Editing a minibinder against a bacterial thioredoxin family protein

The target is a bacterial protein of the thioredoxin family, or possibly one domain of it. The binder is a helical miniprotein of 92 residues.

Target sequence: MPEEETGPVIKILGPGCPNCRRLEELVMEVLAELNLAVAVETVKDINEIAAHGVFGTPALIINKEIKVMGKVPGREALKEWLSGLHA

Starting binder: SRLDEAEREMRRMFEKHELMVNRFIEYFVRKGEVDEEEAREYFSSMFESFVYDIPDEELRRVVLENFDEFFERFFREMLEELRRKVRERKNQ

The predicted pose of the binder on its target:
Amino acid sequence: MPEEETGPVIKILGPGCPNCRRLEELVMEVLAELNLAVAVETVKDINEIAAHGVFGTPALIINKEIKVMGKVPGREALKEWLSGLHA
Amino acid sequence: SRLDEAEREMRRMFEKHELMVNRFIEYFVRKGEVDEEEAREYFSSMFESFVYDIPDEELRRVVLENFDEFFERFFREMLEELRRKVRERKNQ
């Protein structure tokens, strides 16, 4: 039987630029609004970010899927994506 | 000049982060076409990331104070390279 993968549900990739900080804040705000307790990992090293297949920051990965790259998503789109998560 | 030093530092950042630059280029090469607006949007975010990773605070400030000038120069160079590589791929 294949092994089930478990790991961080949310990854925020960015080296600490203003938009990267805005994405971090927005994610935390929406998680709090939805009362979701999910793992969030931050990746700040640019070479490590590129190893994820990303070439624009900030980037948001949810369940190993790149949701946005090179911009901060709208609050409503983020709420939709995060509302679909299961504990 | 400080502008010349800042330009050399930005070129060093592109060398330092060549993996990300290569991911950017591969994206357009695989698409087989270069939409200028799309390339500008992705390049803008990548370029900004490199600027904020400049360790020398004064050189970082010079780039930020002259951002549009640096951005347009580096972007035009990259756009020409993207178009060349996409064309070369099609000839294979």

The site takes in target P15, C17 and P18, a helical stretch from I46 to A51, the loop from G53 to T57, and M69 and G70. All structures and binding effects here come from computation, not measurement.

Each round edits the parent, the best design so far, and is compared with it. Edits are carried forward only where stated. From here on, target residues are labelled as such, and all others are the binder's.

1. M20, in helix 2, rests against target I46, I49, A50 and F55. Is M20V predicted to improve, impair or maintain binding?

Result: It likely impairs binding severely. The model cannot place this variant on the target with confidence. Valine is probably too short to fill the hydrophobic space that methionine reaches, and its branched side chain suits a helix less well.

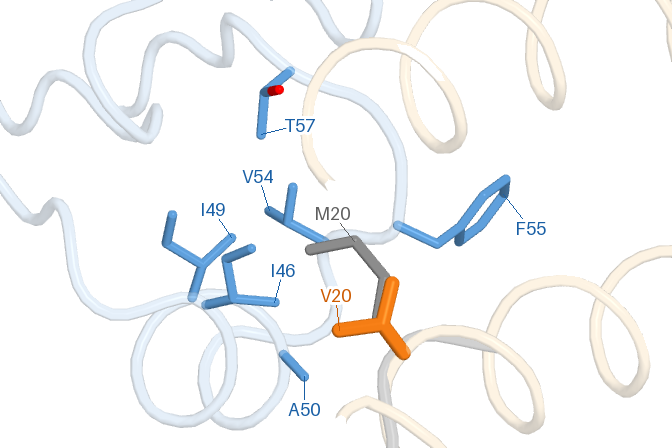
M20V beside target I46, I49, A50 and F55, with the old side chain gray, the new one orange and target residues blue. Throughout, dashed lines are the polar contacts of just the one model drawn; the text counts only contacts that most of the models share.

2. Loop residue H17 touches target I46, while L19 and F24 in helix 2 meet target A50 and F55, respectively. Is the H17D, L19S, F24M variant expected to be a poorer binder than the parent?

Result: Yes, a poorer predicted binder, with no reliable placement. Putting polar groups against nonpolar surface and removing an aromatic ring could both cost, but the edits cannot be judged separately.

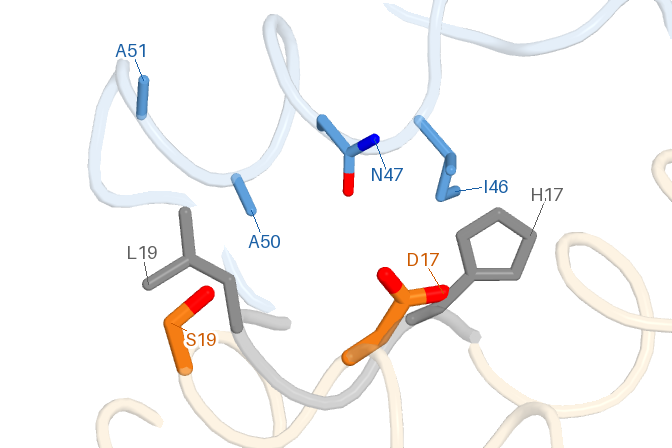
H17D and L19S with target I46, N47, A50 and A51.

3. H17 lies on target I46, and Y42 in helix 3 lies on target F55 and M69. Briefly: H17L with Y42P, and predicted binding?

Result: The pair impairs it greatly, and the modelled arrangement is uncertain. Proline lacks the backbone NH that a helix uses for hydrogen bonding, so it is a natural suspect, though H17L may contribute.

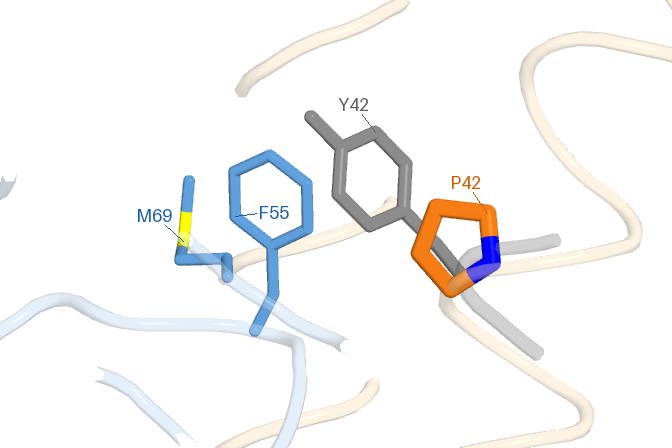
Y42P with target F55 and M69.

4. K16, in helix 1, only grazes target N47. Does K16R undermine what the parent does well in the model?

Result: No, it keeps pace. Arginine grazes the same residue, so exchanging one long, positive side chain for another seems to matter little at this edge.

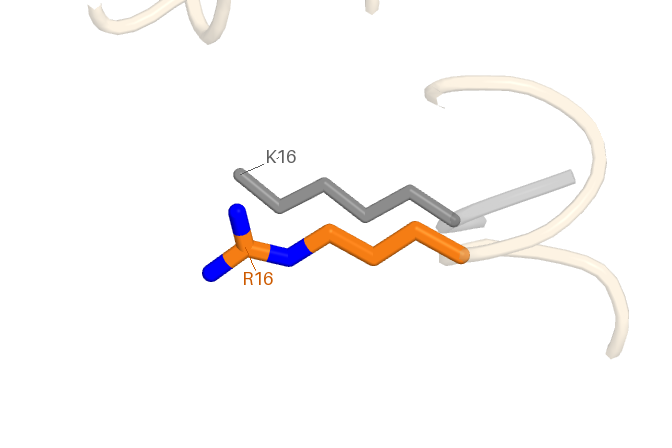
K16R, with no target residue near enough to draw.

5. In helix 3, Y42 contacts target F55 and M69, and D53 contacts target I46. How does the Y42E, D53E variant stack up against the parent on predicted binding?

Result: Behind it, without a trustworthy bound structure. Both glutamates would put negative charge near hydrophobic surface, a plausible cost that cannot be assigned to either alone.

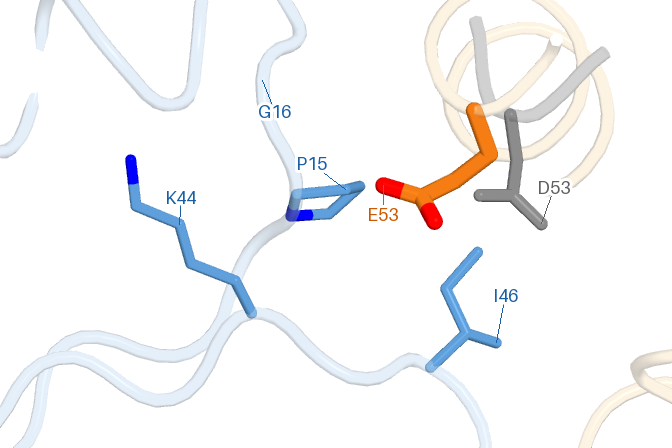
D53E with target P15, G16, K44 and I46.

6. R23, in helix 2, hydrogen-bonds to the backbone of target A50 and leans on target G53 and F55. Y42 meets target F55 and M69. Would you expect R23K with Y42G to improve, impair or maintain binding?

Result: The pair likely impairs it. K23 loses the hydrogen bond and only brushes target A50 and F55, while G42 scarcely reaches target F55. Lysine lacks arginine's broad guanidinium group and glycine has no side chain, so both probably thin the packing.

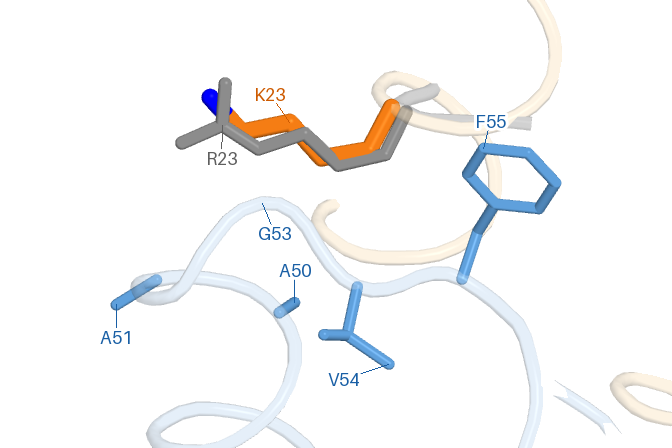
R23K with target A50, G53 and F55.

7. D53 sits against target I46. Is the D53A variant predicted to be a poorer binder than the parent?

Result: No, it is a better predicted binder, and D53A is carried forward. Alanine keeps the contact with target I46. The gain probably comes from removing a charge beside a hydrophobic side chain, and alanine also favors a helix.

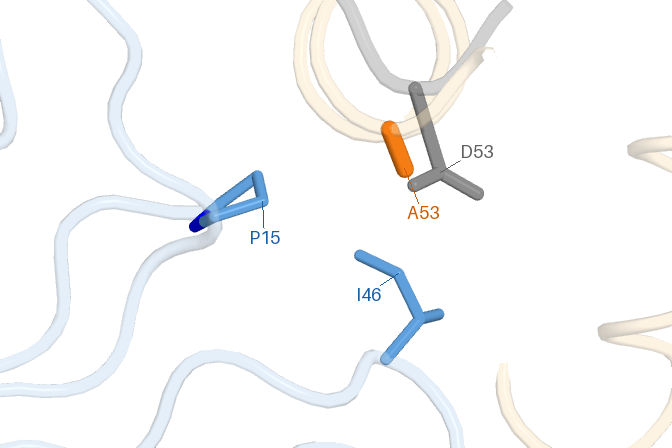
D53A with target P15 and I46.

8. In helix 3, M46 skims target F55 and G56, E48 skims target P18, and Y52 rests on target C17 and P18. Briefly: M46F, E48R and Y52F, and modelled binding?

Result: No clear effect. F52 lies on target P15, G16 and C17, F46 stays marginal, and R48 has no lasting contact. S45 gains target G70 while A53 loses target I46. The ring at 52 may suffice without its hydroxyl, although the edits could offset one another.

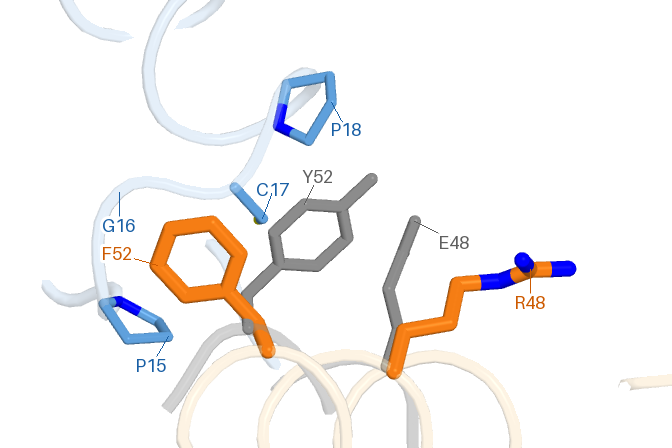
Y52F and E48R with target P15, G16, C17 and P18.

9. Loop residue I54 makes no lasting contact with the target. Does I54M undermine the parent's predicted binding?

Result: No, it keeps pace. Methionine also stays off the target, which probably explains the tolerance. A hydrogen bond appears between H17 and target N47 without an evident benefit.

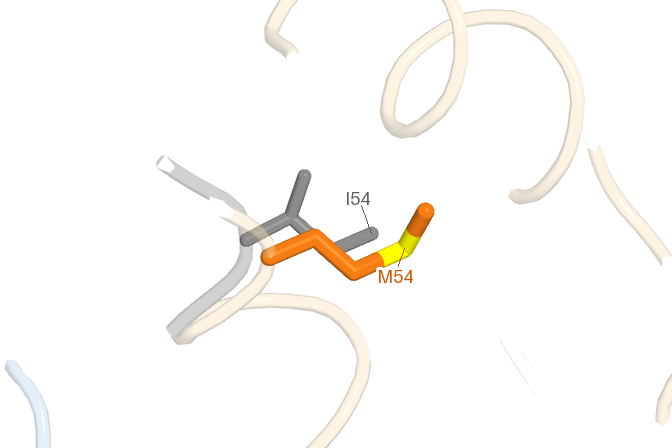
I54M, with no target residue close enough to show.

10. Y27 in helix 2 touches target F55, F50 in helix 3 touches target I46, and Y52 covers target C17 and P18. How does the Y27L, F50W, Y52S variant stack up against the parent in the prediction?

Result: Far behind it, with no dependable placement. Two interface rings disappear and a third grows, so lost packing and crowding are both possible causes.

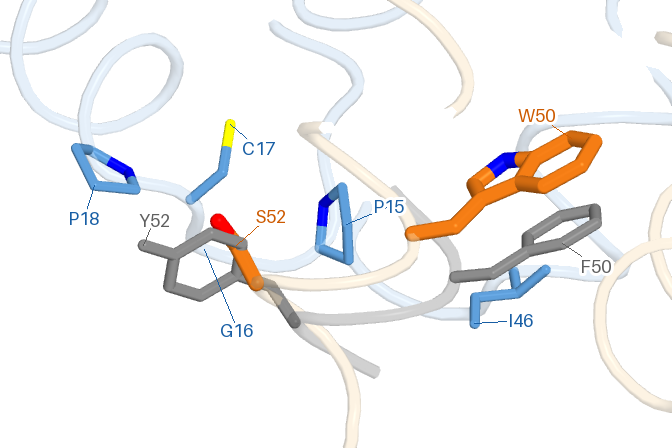
Y52S and F50W with target P15, C17, P18 and I46.

11. H17 contacts target I46. R23 lies along target A50, G53 and F55 and hydrogen-bonds to the backbone of the first. Is H17L with R23L expected to improve, impair or maintain binding?

Result: The pair likely impairs it severely. L17 still meets target I46 and L23 still meets target G53 and F55, but the hydrogen bond is gone and F50 leaves target I46. Leucine cannot donate a side-chain hydrogen bond, which points to position 23 without clearing H17L.

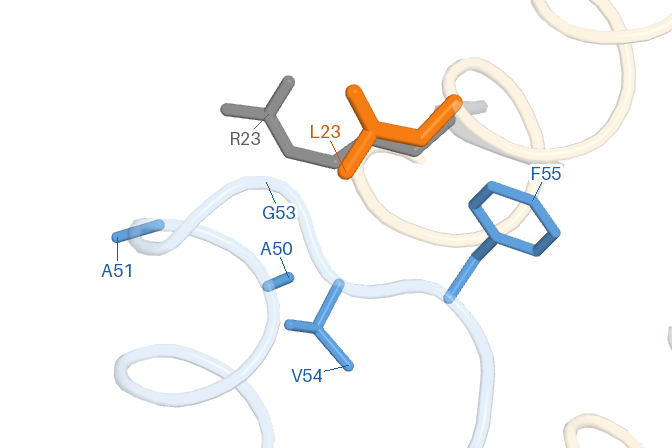
R23L with target A50, G53 and F55.

12. In helix 3, M46 grazes target F55 and G56, S49 touches target P15 and hydrogen-bonds to target T57, and F50 meets target I46. Is the M46R, S49D, F50L variant modelled as a poorer binder than the parent?

Result: Yes, a much poorer one, and its position on the target is unresolved. Two new charges may be costly to bury here, though no edit is isolated.

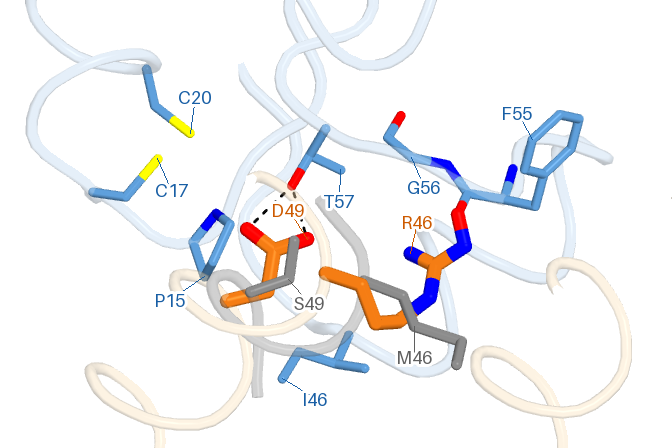
S49D and M46R with target P15, F55, G56 and T57.

13. L19 rests on target A50, and R23 bonds to that residue's backbone while contacting target G53 and F55. S45, in helix 3, touches target G56 and hydrogen-bonds to the backbone of target T57. Briefly: L19I, R23K and S45D, and predicted binding?

Result: The set impairs it. I19 keeps its contact, K23 retains only target F55, and D45 lies on target G56 and G70. S49 leaves target P15 and gains a hydrogen bond to the backbone of target T57, which apparently cannot make up for the bonds lost at 23 and 45.

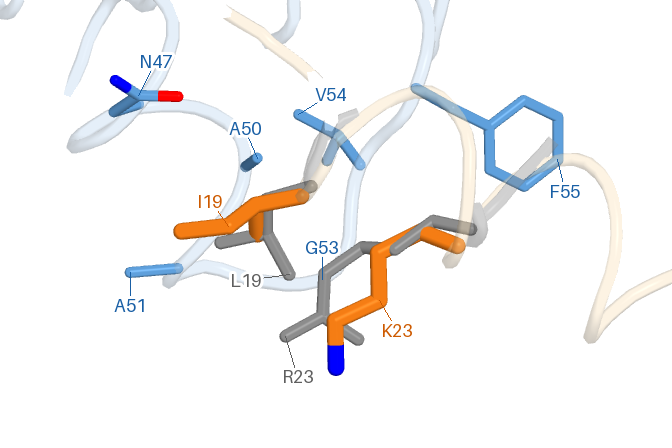
R23K and L19I with target A50, G53 and F55.

14. S49 touches target P15 and hydrogen-bonds to target T57. Does S49A undermine what the parent is predicted to do well?

Result: No, it keeps pace. Alanine fits against both residues without the hydrogen bond, while S45 loses its bond to target T57 and gains contact with target G70. Close packing by a small side chain may be enough at 49.

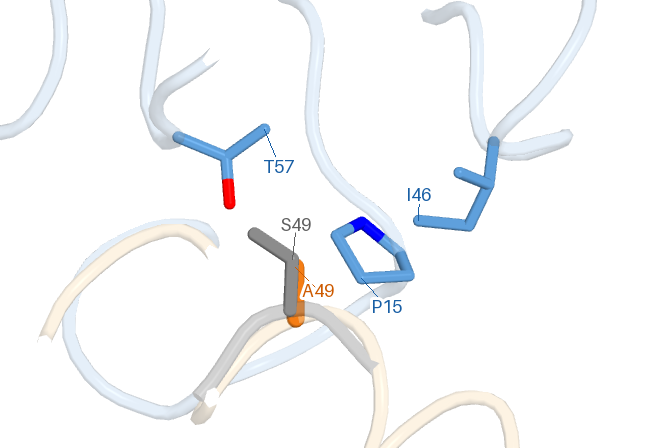
S49A with target P15, I46 and T57.

15. S45 and S49 both hydrogen-bond to target T57 and touch target G56 and P15, respectively. M46 skims target F55 and G56. How does the S45N, M46F, S49T variant stack up against the parent on computed binding?

Result: Far behind it. Yet N45 bonds to the backbone of target G70, T49 bonds to target T57 and touches target P15 and I46, and H17 bonds to target N47. F46 remains marginal. These contacts do not explain the drop.

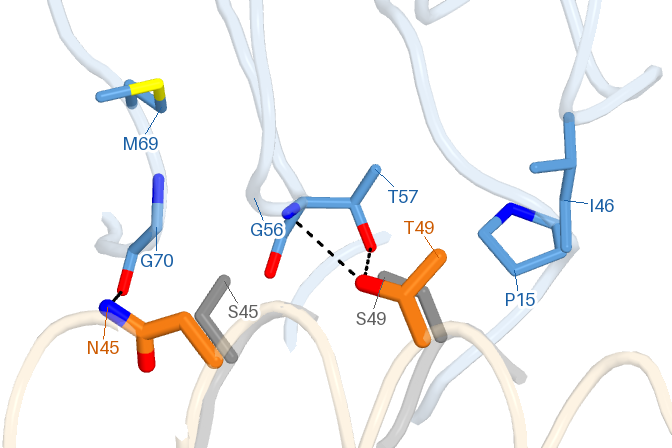
S49T and S45N with target P15, I46, T57 and G70.

16. In this parent, K16 makes a backbone hydrogen bond with target N47, and E48 brushes target P18. Would you expect K16L with E48Q to improve, impair or maintain binding?

Result: The pair likely impairs it. L16 only grazes target N47, and Q48 has no lasting contact. The lost bond is a weak explanation, since the starting design lacks it too, and the cause remains unclear.

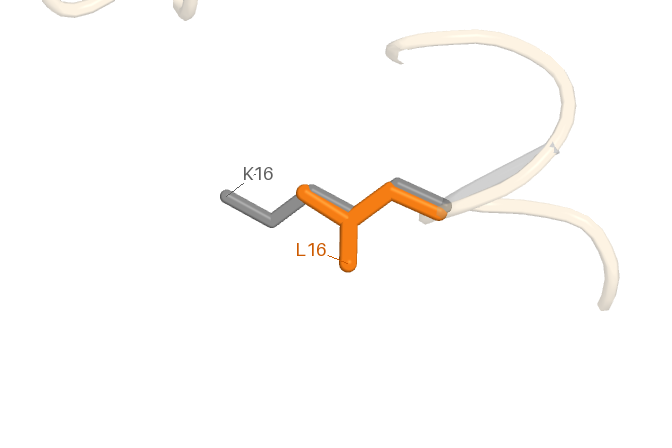
K16L, with no target residue within drawing range.

17. Y42 lies on target F55 and M69, and F50 on target I46. Is the Y42Q, F50L variant predicted to be a poorer binder than the parent?

Result: No, it is a better predicted binder, and both edits are carried forward. Q42 keeps only target F55, L50 hardly reaches target I46, and M20 loses target A50. However, S49 adds packing and a backbone hydrogen bond with target T57, and Y52 gains target P15. The smaller side chains may let helix 3 settle more snugly, though neither earns the credit alone.

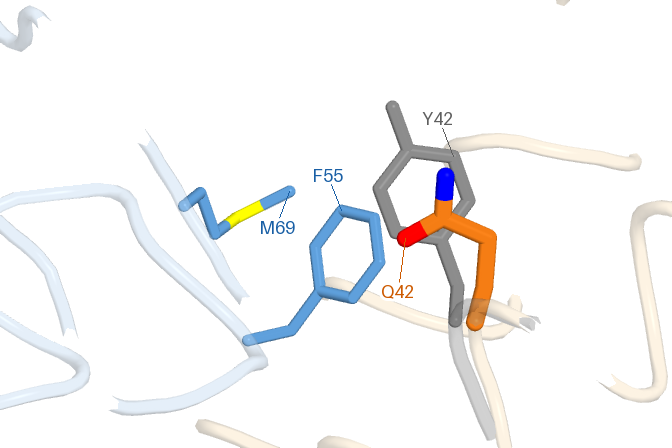
Y42Q with target F55 and M69.

18. Y52 now spans target P15, C17 and P18. Briefly: Y52T and modelled binding?

Result: The edit impairs it greatly. Threonine reaches only target P15, and S49 loses its packing and backbone bond with target T57, although H17 gains a bond to target N47. A broad ring seems necessary to cover this proline-rich patch, consistent with the phenylalanine and serine variants.

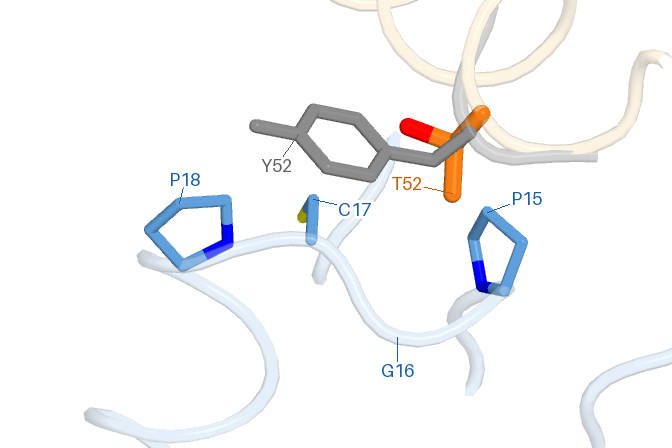
Y52T with target P15, G16, C17 and P18.

19. K16 grazes target N47. S45 hydrogen-bonds to the backbone of target T57, and S49 lies against that residue, bonding to its backbone and side chain. Do K16E, S45N and S49T undermine the parent's predicted binding?

Result: No, they build on it, and all three are carried forward. E16 remains peripheral, N45 trades its bond for contact with target G70, and M20 regains target A50. T49 keeps the hydrogen bonds and adds target P15, plausibly through its extra methyl group. S45N and S49T also appear in round 15, with a different parent and companion edit, so their value seems to depend on context.

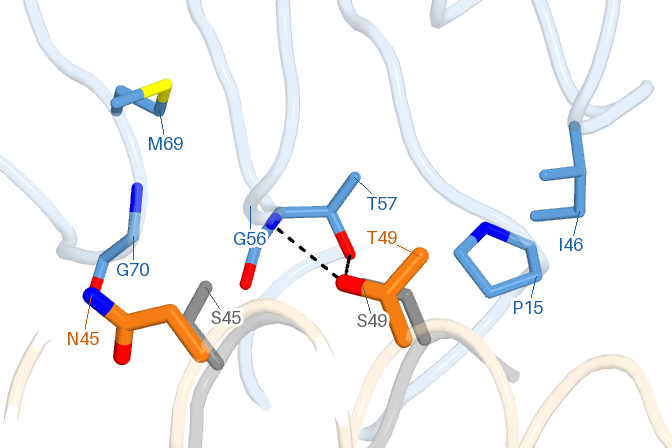
S49T and S45N beside target P15, T57, M69 and G70.

The best design overall comes from round 19 and carries K16E, Y42Q, S45N, S49T, F50L and D53A. Its predicted binding is far better than that of the start, and its interface is modelled with confidence.

Final binder: SRLDEAEREMRRMFEEHELMVNRFIEYFVRKGEVDEEEAREQFSNMFETLVYAIPDEELRRVVLENFDEFFERFFREMLEELRRKVRERKNQ

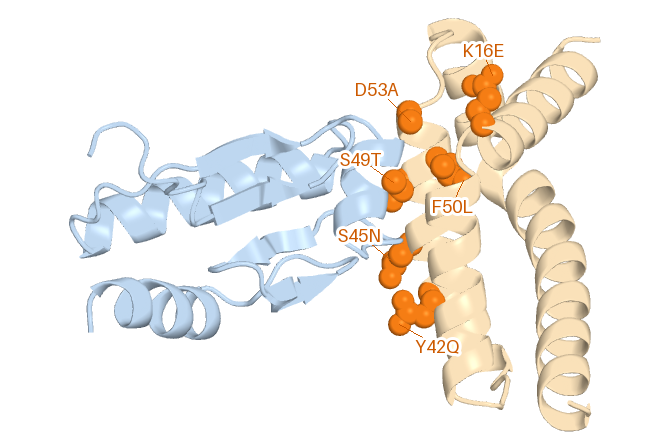
The final complex, with the target pale blue, the binder pale orange and side chains that differ from the start as orange spheres.

Against this target, the predictions favor a long hydrophobic side chain at binder position 20, reaching target I46, I49, A50 and F55, and an aromatic ring at 52, covering target P15, C17 and P18. They favor small, uncharged residues at 53, beside target I46, and at 49, beside target T57, where hydrogen bonding appears optional.

Arginine at 23 looks worth keeping for its bond to the backbone of target A50, although it is only ever replaced alongside other edits. H17, L19, F24 and Y27 complete the packing on target I46, A50 and F55, with their individual worth untested. Rings at 42 and 50 are dispensable when replaced together by glutamine and leucine.

The predictions argue against shortening 20 or 52 and, less directly, against new charges on the hydrophobic face or proline and glycine within helix 3. An added hydrogen bond alone is no assurance of better predicted binding.